The starting design is a nanobody directed at a DUF4304 domain-containing protein from Listeria.

Target: MIQKNGKGRIKISKKKFRKQKLKKIAKKQGFKSIASYVYKVEAGFFLSTLFFTKETKDGLSVTIWMDIKPYEYDNLFWTIFDMSDNIHSKDSIRANGAFTAPSIRIEKETFVLAKAEDTNNVSQQIVKYIVERYKEYLDSIEYSVVKFNSEILGKENYPDKELIKMLAYIQNGDISEALKLSKKEIENGHRGGYQNNDQDIYVYIKEYCERKLS

Starting design: QVQLVESGGGLVQAGGSLRLSCAASGRTDSIKTMGWFRQAPGKERESVAAILLRKKITHYADSVKGRFTISRDNSKNTVYLQMNSLKPEDTAVYYCAADKGDSLRFTEDKDYWGQGTQVTVSS

The two are predicted to dock like this:
């Protein structure tokens, strides 16, 4: 049953209006948008931020998840995983989606806006926060993919760690290290969370590395 | 132009299994990706699994790797989610979604959504 409630649509329209405000302000800062994401390519990195909005009794809650990865991680992932056609697709598919290389999350933050608060001013503050946080992070790695990869290889606990490390090794030219890690994960029964034609991503990576070393 | 109808939800004991189905009807030739999302009370809707229909390419969220399997029936526009080793934290409304692109996003802005089916896992 399709049910439309004009009064309920009014509340939904206010929620959609707030997202459009955020996207418009982010666009002025060089971001593009798709759905509830804003994204940008900068210095060889793909930056993407996802917005969640939730109405509460006390106002509006806006949660952001700020992600980053080297732009070339997706191209490498698609090449290894037999999805090379995606390399020529719009950049919007590189946002943290189902069939892209995983990203590092550098920030989770929630902003609470009282019902009477000026949404334009708060939206500007949220976008400013996003811009400044990415700049702060990129400064800390000297806008260098090499330094990013070095730091990621040294981290112990983060989502999709082993797959991300394999991509970092391969991008660094450390093919033997990626091969070793993929074999270890396969031996331990880990499948990596992606399959193509009934084959696990770790097997694709292992075979890619074997070809590169042969 | 596309309707998605879920079935197969229900109440199950921890450690048990359920199989969800999502039948797509209408102008389905434009659909490239189908998948499952779930939303527990008070939590954000999250991606569970996705499949690229023209190729047998799948992706799973970390929380369900090794326990859930997404598949499709080639002769029908139906996608399945086999959920094994269910845990109480898997309790949620499960939504089928479809997209014209090569990826599913974690937002309400997918091209097509089902109405959802409740899965409840008791301890």
């Amino acid at each position: 049953m399709i049910q439309k409630n004009g009064k309920g649509r009014i509340k939904i329209s206010k929620k959609k209006f707030r997202k459009q405000k955020l996207k418009k302000i982010a666009k002025k800062q060089g971001f593009k948008s798709i759905a509830s994401y804003v994204y940008k390519v900068e210095a060889g990195f793909f930056l993407s931020t996802l917005f969640f909005t939730k109405e509460t009794k006390d106002g509006l809650s806006v949660t952001i998840w700020m992600d980053i990865k080297p732009y070339e991680y997706d191209n490498l992932f698609w090449t290894i995983f037999d999805m090379s056609d995606n390399i020529h697709s719009k950049d919007s598919i590189r946002a943290n989606g189902a069939f892209t290389a995983p990203s590092i999350r550098i920030e989770k933050e929630t902003f609470v806006l009282a019902k009477a608060e000026d949404t334009n001013n708060v939206s500007q503050q949220i976008v400013k926060y996003i811009v400044e946080r990415y700049k702060e992070y990129l400064d800390s790695i000297e806008y260098s993919v090499v330094k990013f990869n070095s730091e990621i290889l040294g981290k112990e606990n983060y989502p999709d760690k082993e797959l991300i490390k394999m991509l970092a090794y391969i991008q660094n030219g450390d093919i033997s290290e990626a091969l070793k890690l993929s074999k270890k994960e396969i031996e331990n029964g880990h499948r990596g969370g992606y399959q193509n034609n009934d084959q696990d991503i770790y097997v694709y990576i292992k075979e890619y590395c074997e070809r590169k070393l042969s | 132009q596309v309707q998605l109808v879920e079935s197969g939800g229900g109440l199950v004991q921890a450690g048990g299994s359920l199989r969800l189905s999502c039948a797509a009807s209408g102008r389905t030739d434009s659909i490239k990706t189908m998948g499952w999302f779930r939303q527990a009370p008070g939590k954000e809707r999250e991606s569970v699994a996705a499949i690229l229909l023209r190729k047998k390419i799948t992706h799973y969220a970390d929380s369900v790797k090794g326990r859930f399997t997404i598949s499709r029936d080639n002769s029908k526009n139906t996608v399945y989610l086999q959920m094994n080793s269910l845990k109480p934290e898997d309790t949620a409304v499960y939504y089928c979604a479809a997209d014209k692109g090569d990826s599913l996003r974690f937002t309400e802005d997918k091209d097509y959504w089902g109405q959802g089916t409740q899965v409840t896992v008791s301890s």

All structures and binding outcomes here are computed predictions, with no affinity measurements behind them. Numbering is sequential along each chain.

The binder's CDR2 runs alongside target residues 193–197, hydrogen-bonding backbone to backbone through Lys56, Thr58 and the adjoining framework residue Tyr60. Binder Thr33, Leu52, Ile57 and His59 gather around target Phe99, while CDR3 reaches target Lys19 and Ala35–Tyr37. Each mutant is made from, and compared with, the best design so far, called the parent sequence.

Changing isoleucine 57 to threonine and aspartate 102 to serine seems to hurt predicted binding. Binder Ile57 rests against target Phe81, Met83, Phe99 and Asn196, whereas Asp102 in CDR3 only grazes the target. The mutant cannot be placed reliably; a hydroxyl may suit this largely hydrophobic patch poorly.

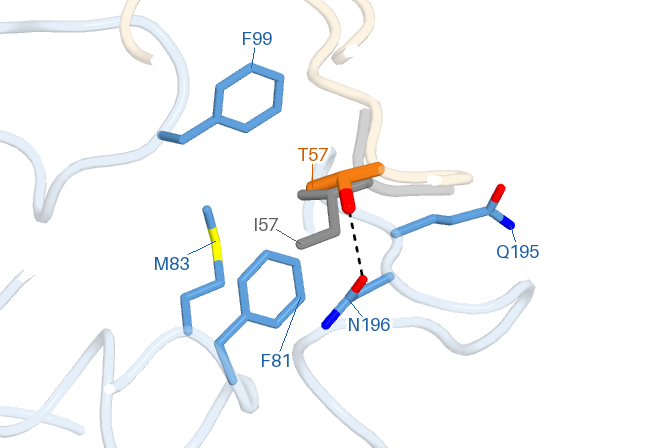
Isoleucine 57 (gray) to threonine (orange), with target Phe81, Met83, Phe99 and Asn196 in blue. Dashes in these pictures mark polar contacts in a single prediction; some don't hold up in repeat predictions, and the text doesn't count them.

When the binder is modified through isoleucine 57 to threonine and threonine 107 to leucine, its predicted affinity falls sharply. In the parent sequence, CDR3's Thr107 lies against target Ala35, Ser36 and Tyr37. No dependable arrangement emerges, possibly because separate patches are disturbed together.

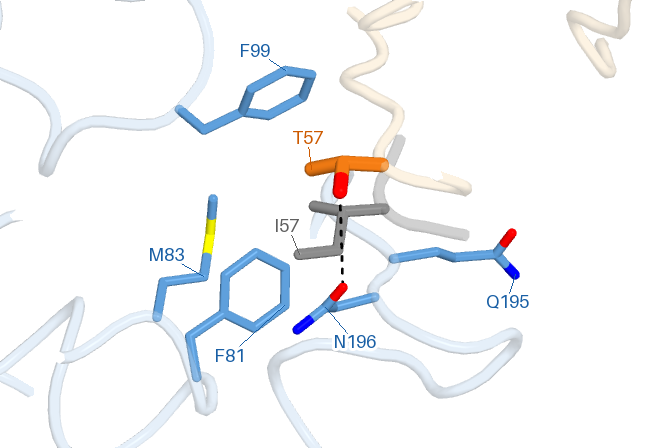
Isoleucine 57 to threonine, beside target Phe81, Met83 and Phe99.

Substituting isoleucine 51 to methionine and histidine 59 to proline is expected to make the binder stick much less tightly. Binder Ile51 hardly meets the target, but His59 hydrogen-bonds to target Tyr194 and the Ala98 backbone. The mutant's placement is uncertain; proline may distort the CDR2 strand that pairs with the target.

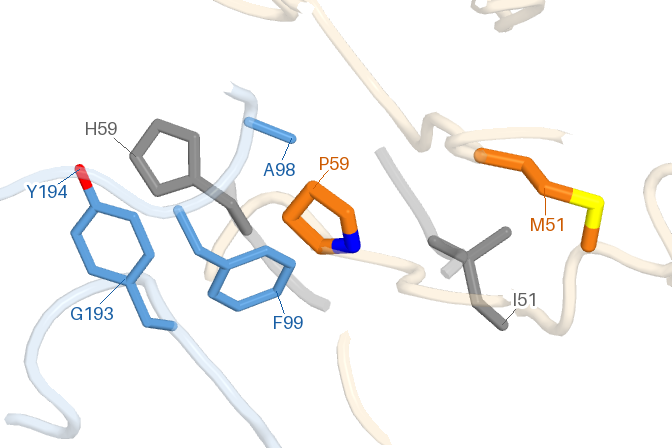
Histidine 59 to proline and isoleucine 51 to methionine, with target Ala98, Phe99 and Tyr194.

With isoleucine 57 to tyrosine and threonine 107 to glutamine in the binder, computed affinity falls. Tyrosine may crowd the patch around target Phe81 and Met83, but without a trustworthy structure or separate substitutions, the cause stays open.

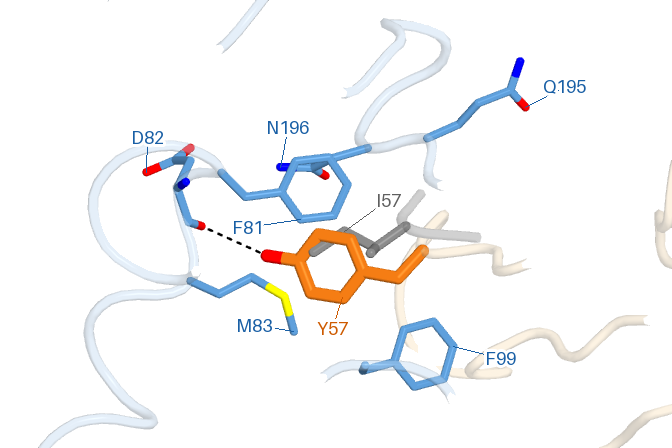
Isoleucine 57 to tyrosine, among target Phe81, Asp82, Met83 and Phe99.

The leucine 104 to isoleucine substitution appears to hurt predicted binding badly. This CDR3 leucine only brushes target Gly97 and Ala98, and the mutant has no well-defined placement. The contacts do not explain so large a loss.

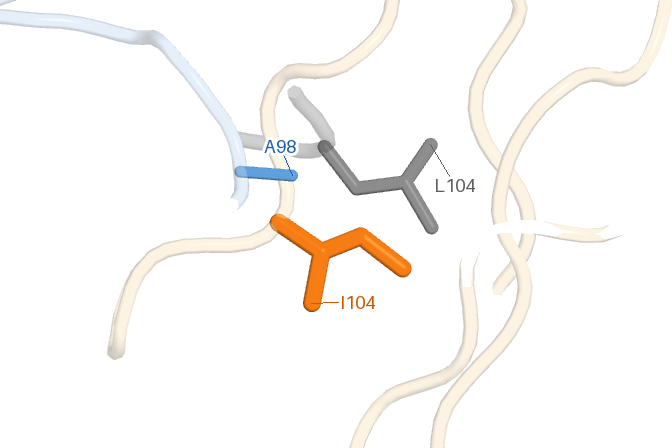
Leucine 104 to isoleucine, near target Ala98.

The binder is altered through leucine 52 to phenylalanine, and its modelled affinity drops. Leu52 in CDR2 leans on target Phe99. An aromatic ring may be too bulky there, although the new contacts cannot be assigned.

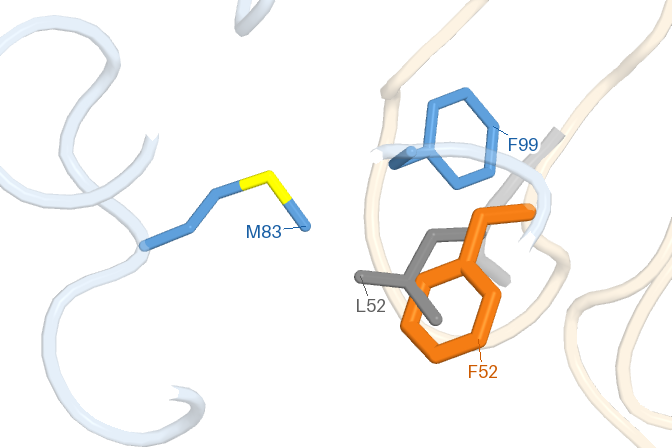
Leucine 52 to phenylalanine, with target Met83 and Phe99.

Together, glycine 101 to aspartate and phenylalanine 106 to aspartate are predicted to make the binder stick more tightly. In CDR3, position 101 makes no lasting contact before or after. Binder Phe106 skims target Tyr37, Leu50 and Asn96; the aspartate also skims Ser36 and Phe52, while binder Thr107 stops packing against target Ser36. These light contacts do not explain the gain. Both substitutions enter the parent sequence.

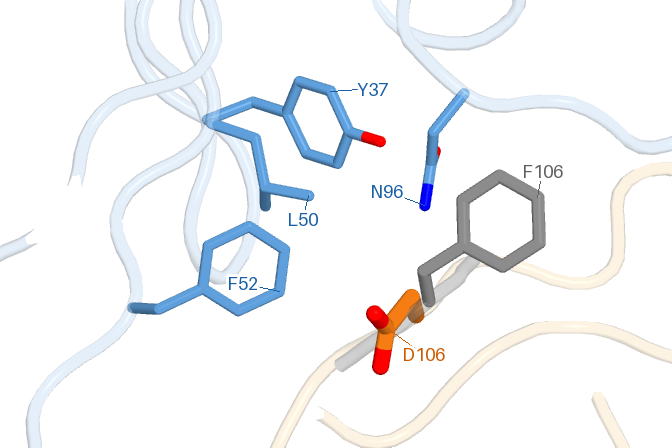
Phenylalanine 106 to aspartate, with target Tyr37, Leu50, Phe52 and Asn96.

When threonine 58 to aspartate is introduced, predicted affinity falls steeply. Thr58 in CDR2 pairs its backbone with target Gln195 and makes a further hydrogen bond to that residue. The mutant finds no convincing position, perhaps because aspartate favors strand geometry less than threonine does.

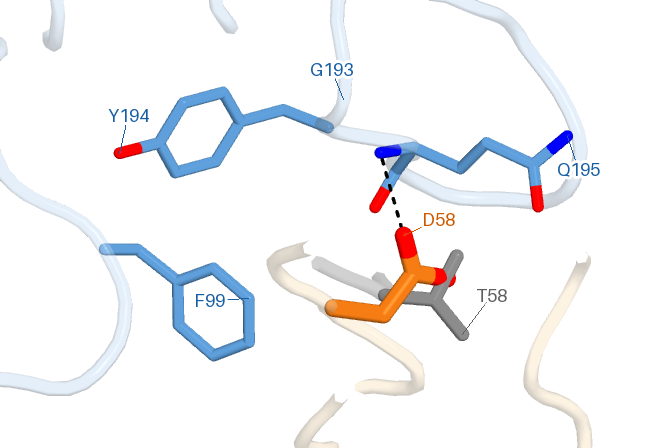
Threonine 58 to aspartate, alongside target Gly193, Tyr194 and Gln195.

Changing isoleucine 57 to leucine and aspartate 106 to valine seems to hurt computed binding greatly. Leucine moves the side-chain branch facing target Phe81 and Met83, while valine removes a newly acquired CDR3 charge. Either could matter, and the complex is too uncertain to tell.

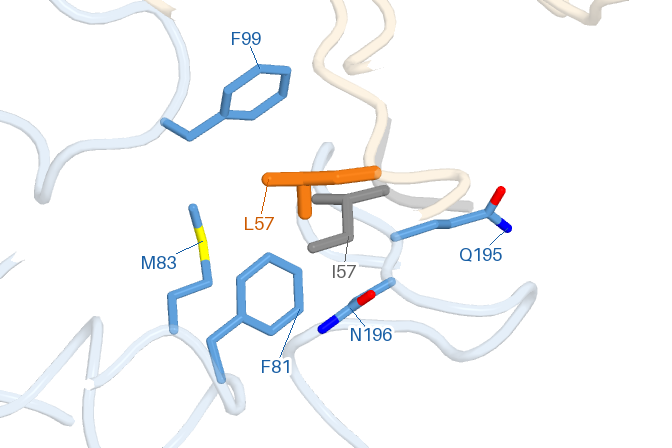
Isoleucine 57 to leucine, with target Phe81, Met83 and Phe99.

With the binder modified through isoleucine 57 to valine, predicted affinity holds about steady. Valine keeps the contacts with target Phe81, Met83, Phe99 and Asn196, suggesting that isoleucine's extra carbon is dispensable. Binder Asp102 gains contacts with target Ile93 and Ala98, and binder Ser103 with target Asn96, while binder His59 loses its packing against Ala98. The substitution is not carried forward.

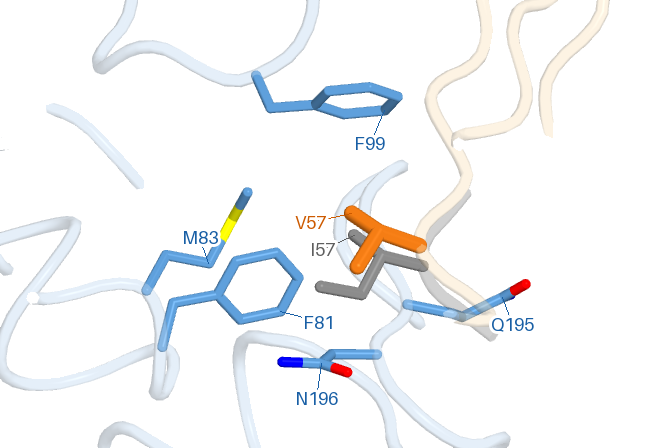
Isoleucine 57 to valine, with target Phe81, Met83, Phe99 and Asn196.

Isoleucine 57 to leucine with arginine 105 to glutamine is expected to make the binder hold far less tightly. Arg105 in CDR3 rests on target Ile34, but the mutant's contacts are unresolved. A second large loss involving leucine 57 suggests a poor fit, though neither mutant isolates it.

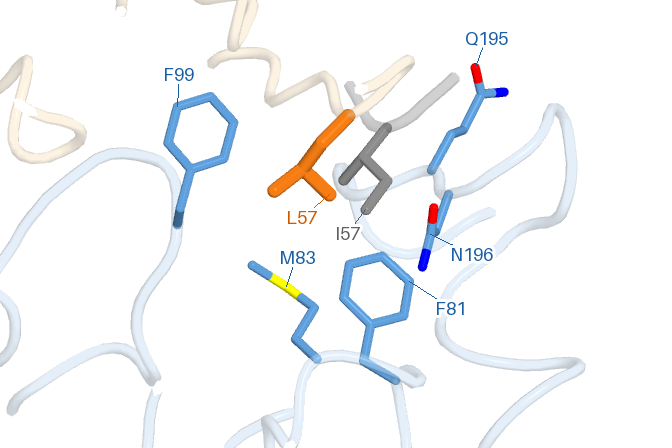
Isoleucine 57 to leucine, beside target Phe81, Met83 and Asn196.

When lysine 56 to arginine and serine 103 to lysine go into the binder, modelled affinity declines. In CDR2, arginine keeps the backbone bond to target Asn197 and the salt bridge to Asp198, but loses lysine's packing on the latter. Binder position 103 moves from grazing target Ile93, Gly97 and Ala98 to pressing on Asn96 and Gly97. The lost packing or added charge may outweigh that closer contact.

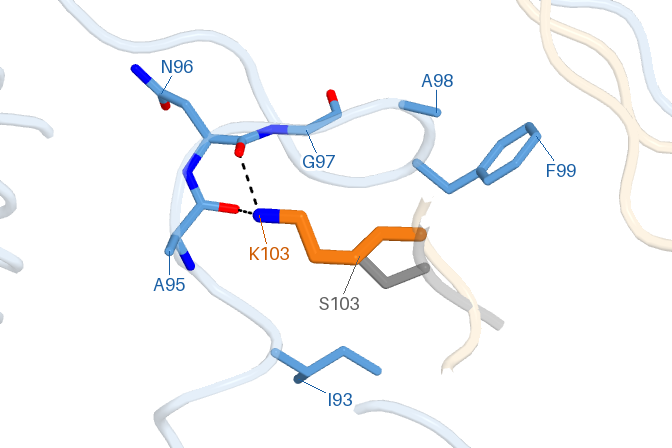
Serine 103 to lysine, with target Ile93, Asn96, Gly97 and Ala98.

Combining isoleucine 57 to valine with histidine 59 to alanine seems to help predicted binding. Valine retains isoleucine's partners; alanine gives up target Ala98 but stays against Phe99 and Tyr194. Binder Asp102 now contacts target Gly97 and hydrogen-bonds to the Ala98 backbone, and binder Tyr60 settles on target Gly193. Since valine alone is about neutral, alanine probably drives the gain, perhaps by making room for CDR3. Both join the parent sequence.

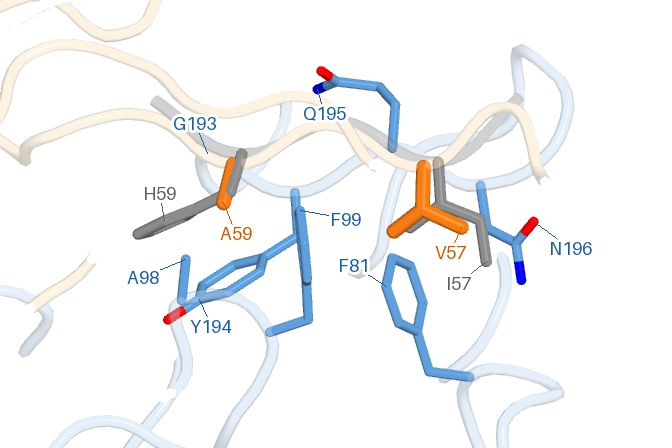
Isoleucine 57 to valine and histidine 59 to alanine, with target Phe81, Ala98, Phe99 and Tyr194.

The binder is changed through serine 103 to asparagine, and its computed affinity rises. Serine scarcely reaches target Asn96, whereas asparagine lies against it, so the longer neutral side chain may close a gap beside CDR3. Framework Glu44 also gains contact with target Thr63. This mutant becomes the parent sequence.

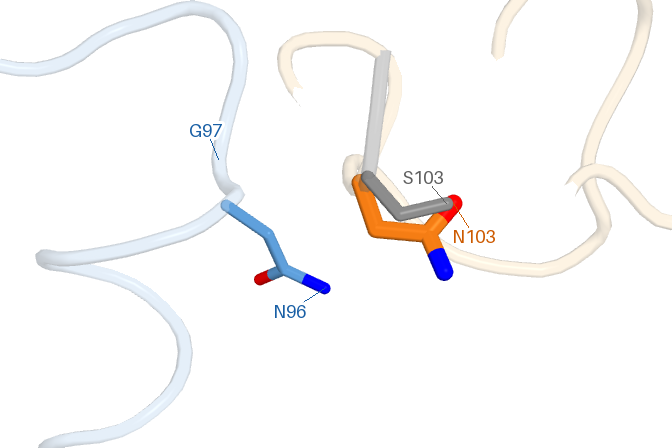
Serine 103 to asparagine, next to target Asn96 and Gly97.

Alanine 50 to proline with leucine 52 to proline is predicted to make the binder stick far less tightly. Both original CDR2 residues touch target Phe99. No reliable complex results, plausibly because prolines remove backbone hydrogen-bond donors and deform this strand.

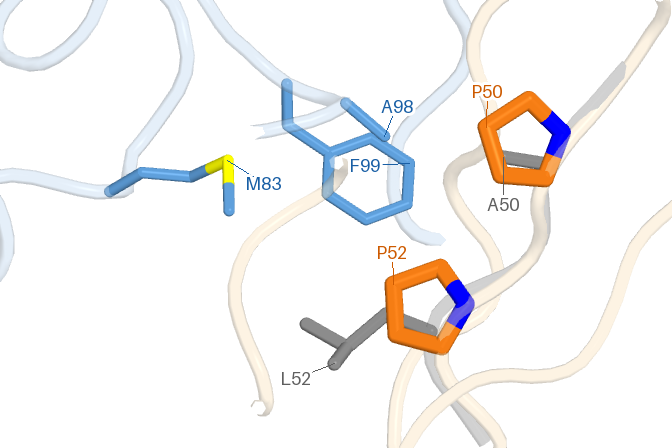
Alanine 50 to proline and leucine 52 to proline, laid onto the parent sequence's pose, with target Met83, Ala98 and Phe99.

The best design overall carries Val57, Ala59, Asp101, Asn103 and Asp106, and is predicted to bind far better than the starting design, with a confidently modelled interface.

Final design: QVQLVESGGGLVQAGGSLRLSCAASGRTDSIKTMGWFRQAPGKERESVAAILLRKKVTAYADSVKGRFTISRDNSKNTVYLQMNSLKPEDTAVYYCAADKDDNLRDTEDKDYWGQGTQVTVSS

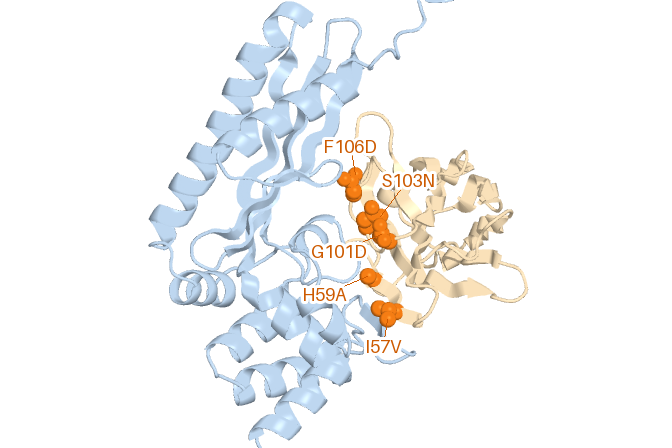
The final complex, with the target pale blue, the binder pale orange and side chains that differ from the start as orange spheres.

For this target, the predictions favor a binder that pairs its backbone at 56, 58 and 60 with target Asn197, Gln195 and Gly193, and surrounds target Phe99 with modestly sized nonpolar side chains. That means alanine at 50 and 59, leucine at 52, valine or isoleucine at 57, and threonine at 58 along the paired strand. Around this core, binder Lys56, Lys65 and Glu108 form salt bridges with target Asp198, Asp160 and Lys19, respectively, and framework Glu44 lies against target Phe52, Thr63 and Trp65.

In CDR3, they favor keeping Leu104 amid polar residues: Asn103 against target Asn96, Arg105 hydrogen-bonding to target Asn96, Gly97 and Thr100, and Asp106, introduced together with Asp101, hydrogen-bonding to target Ser36. They disfavor phenylalanine at binder position 52, aspartate at 58 and isoleucine at 104. On the weaker evidence of paired substitutions, they also disfavor prolines in CDR2 and threonine, tyrosine or leucine at 57.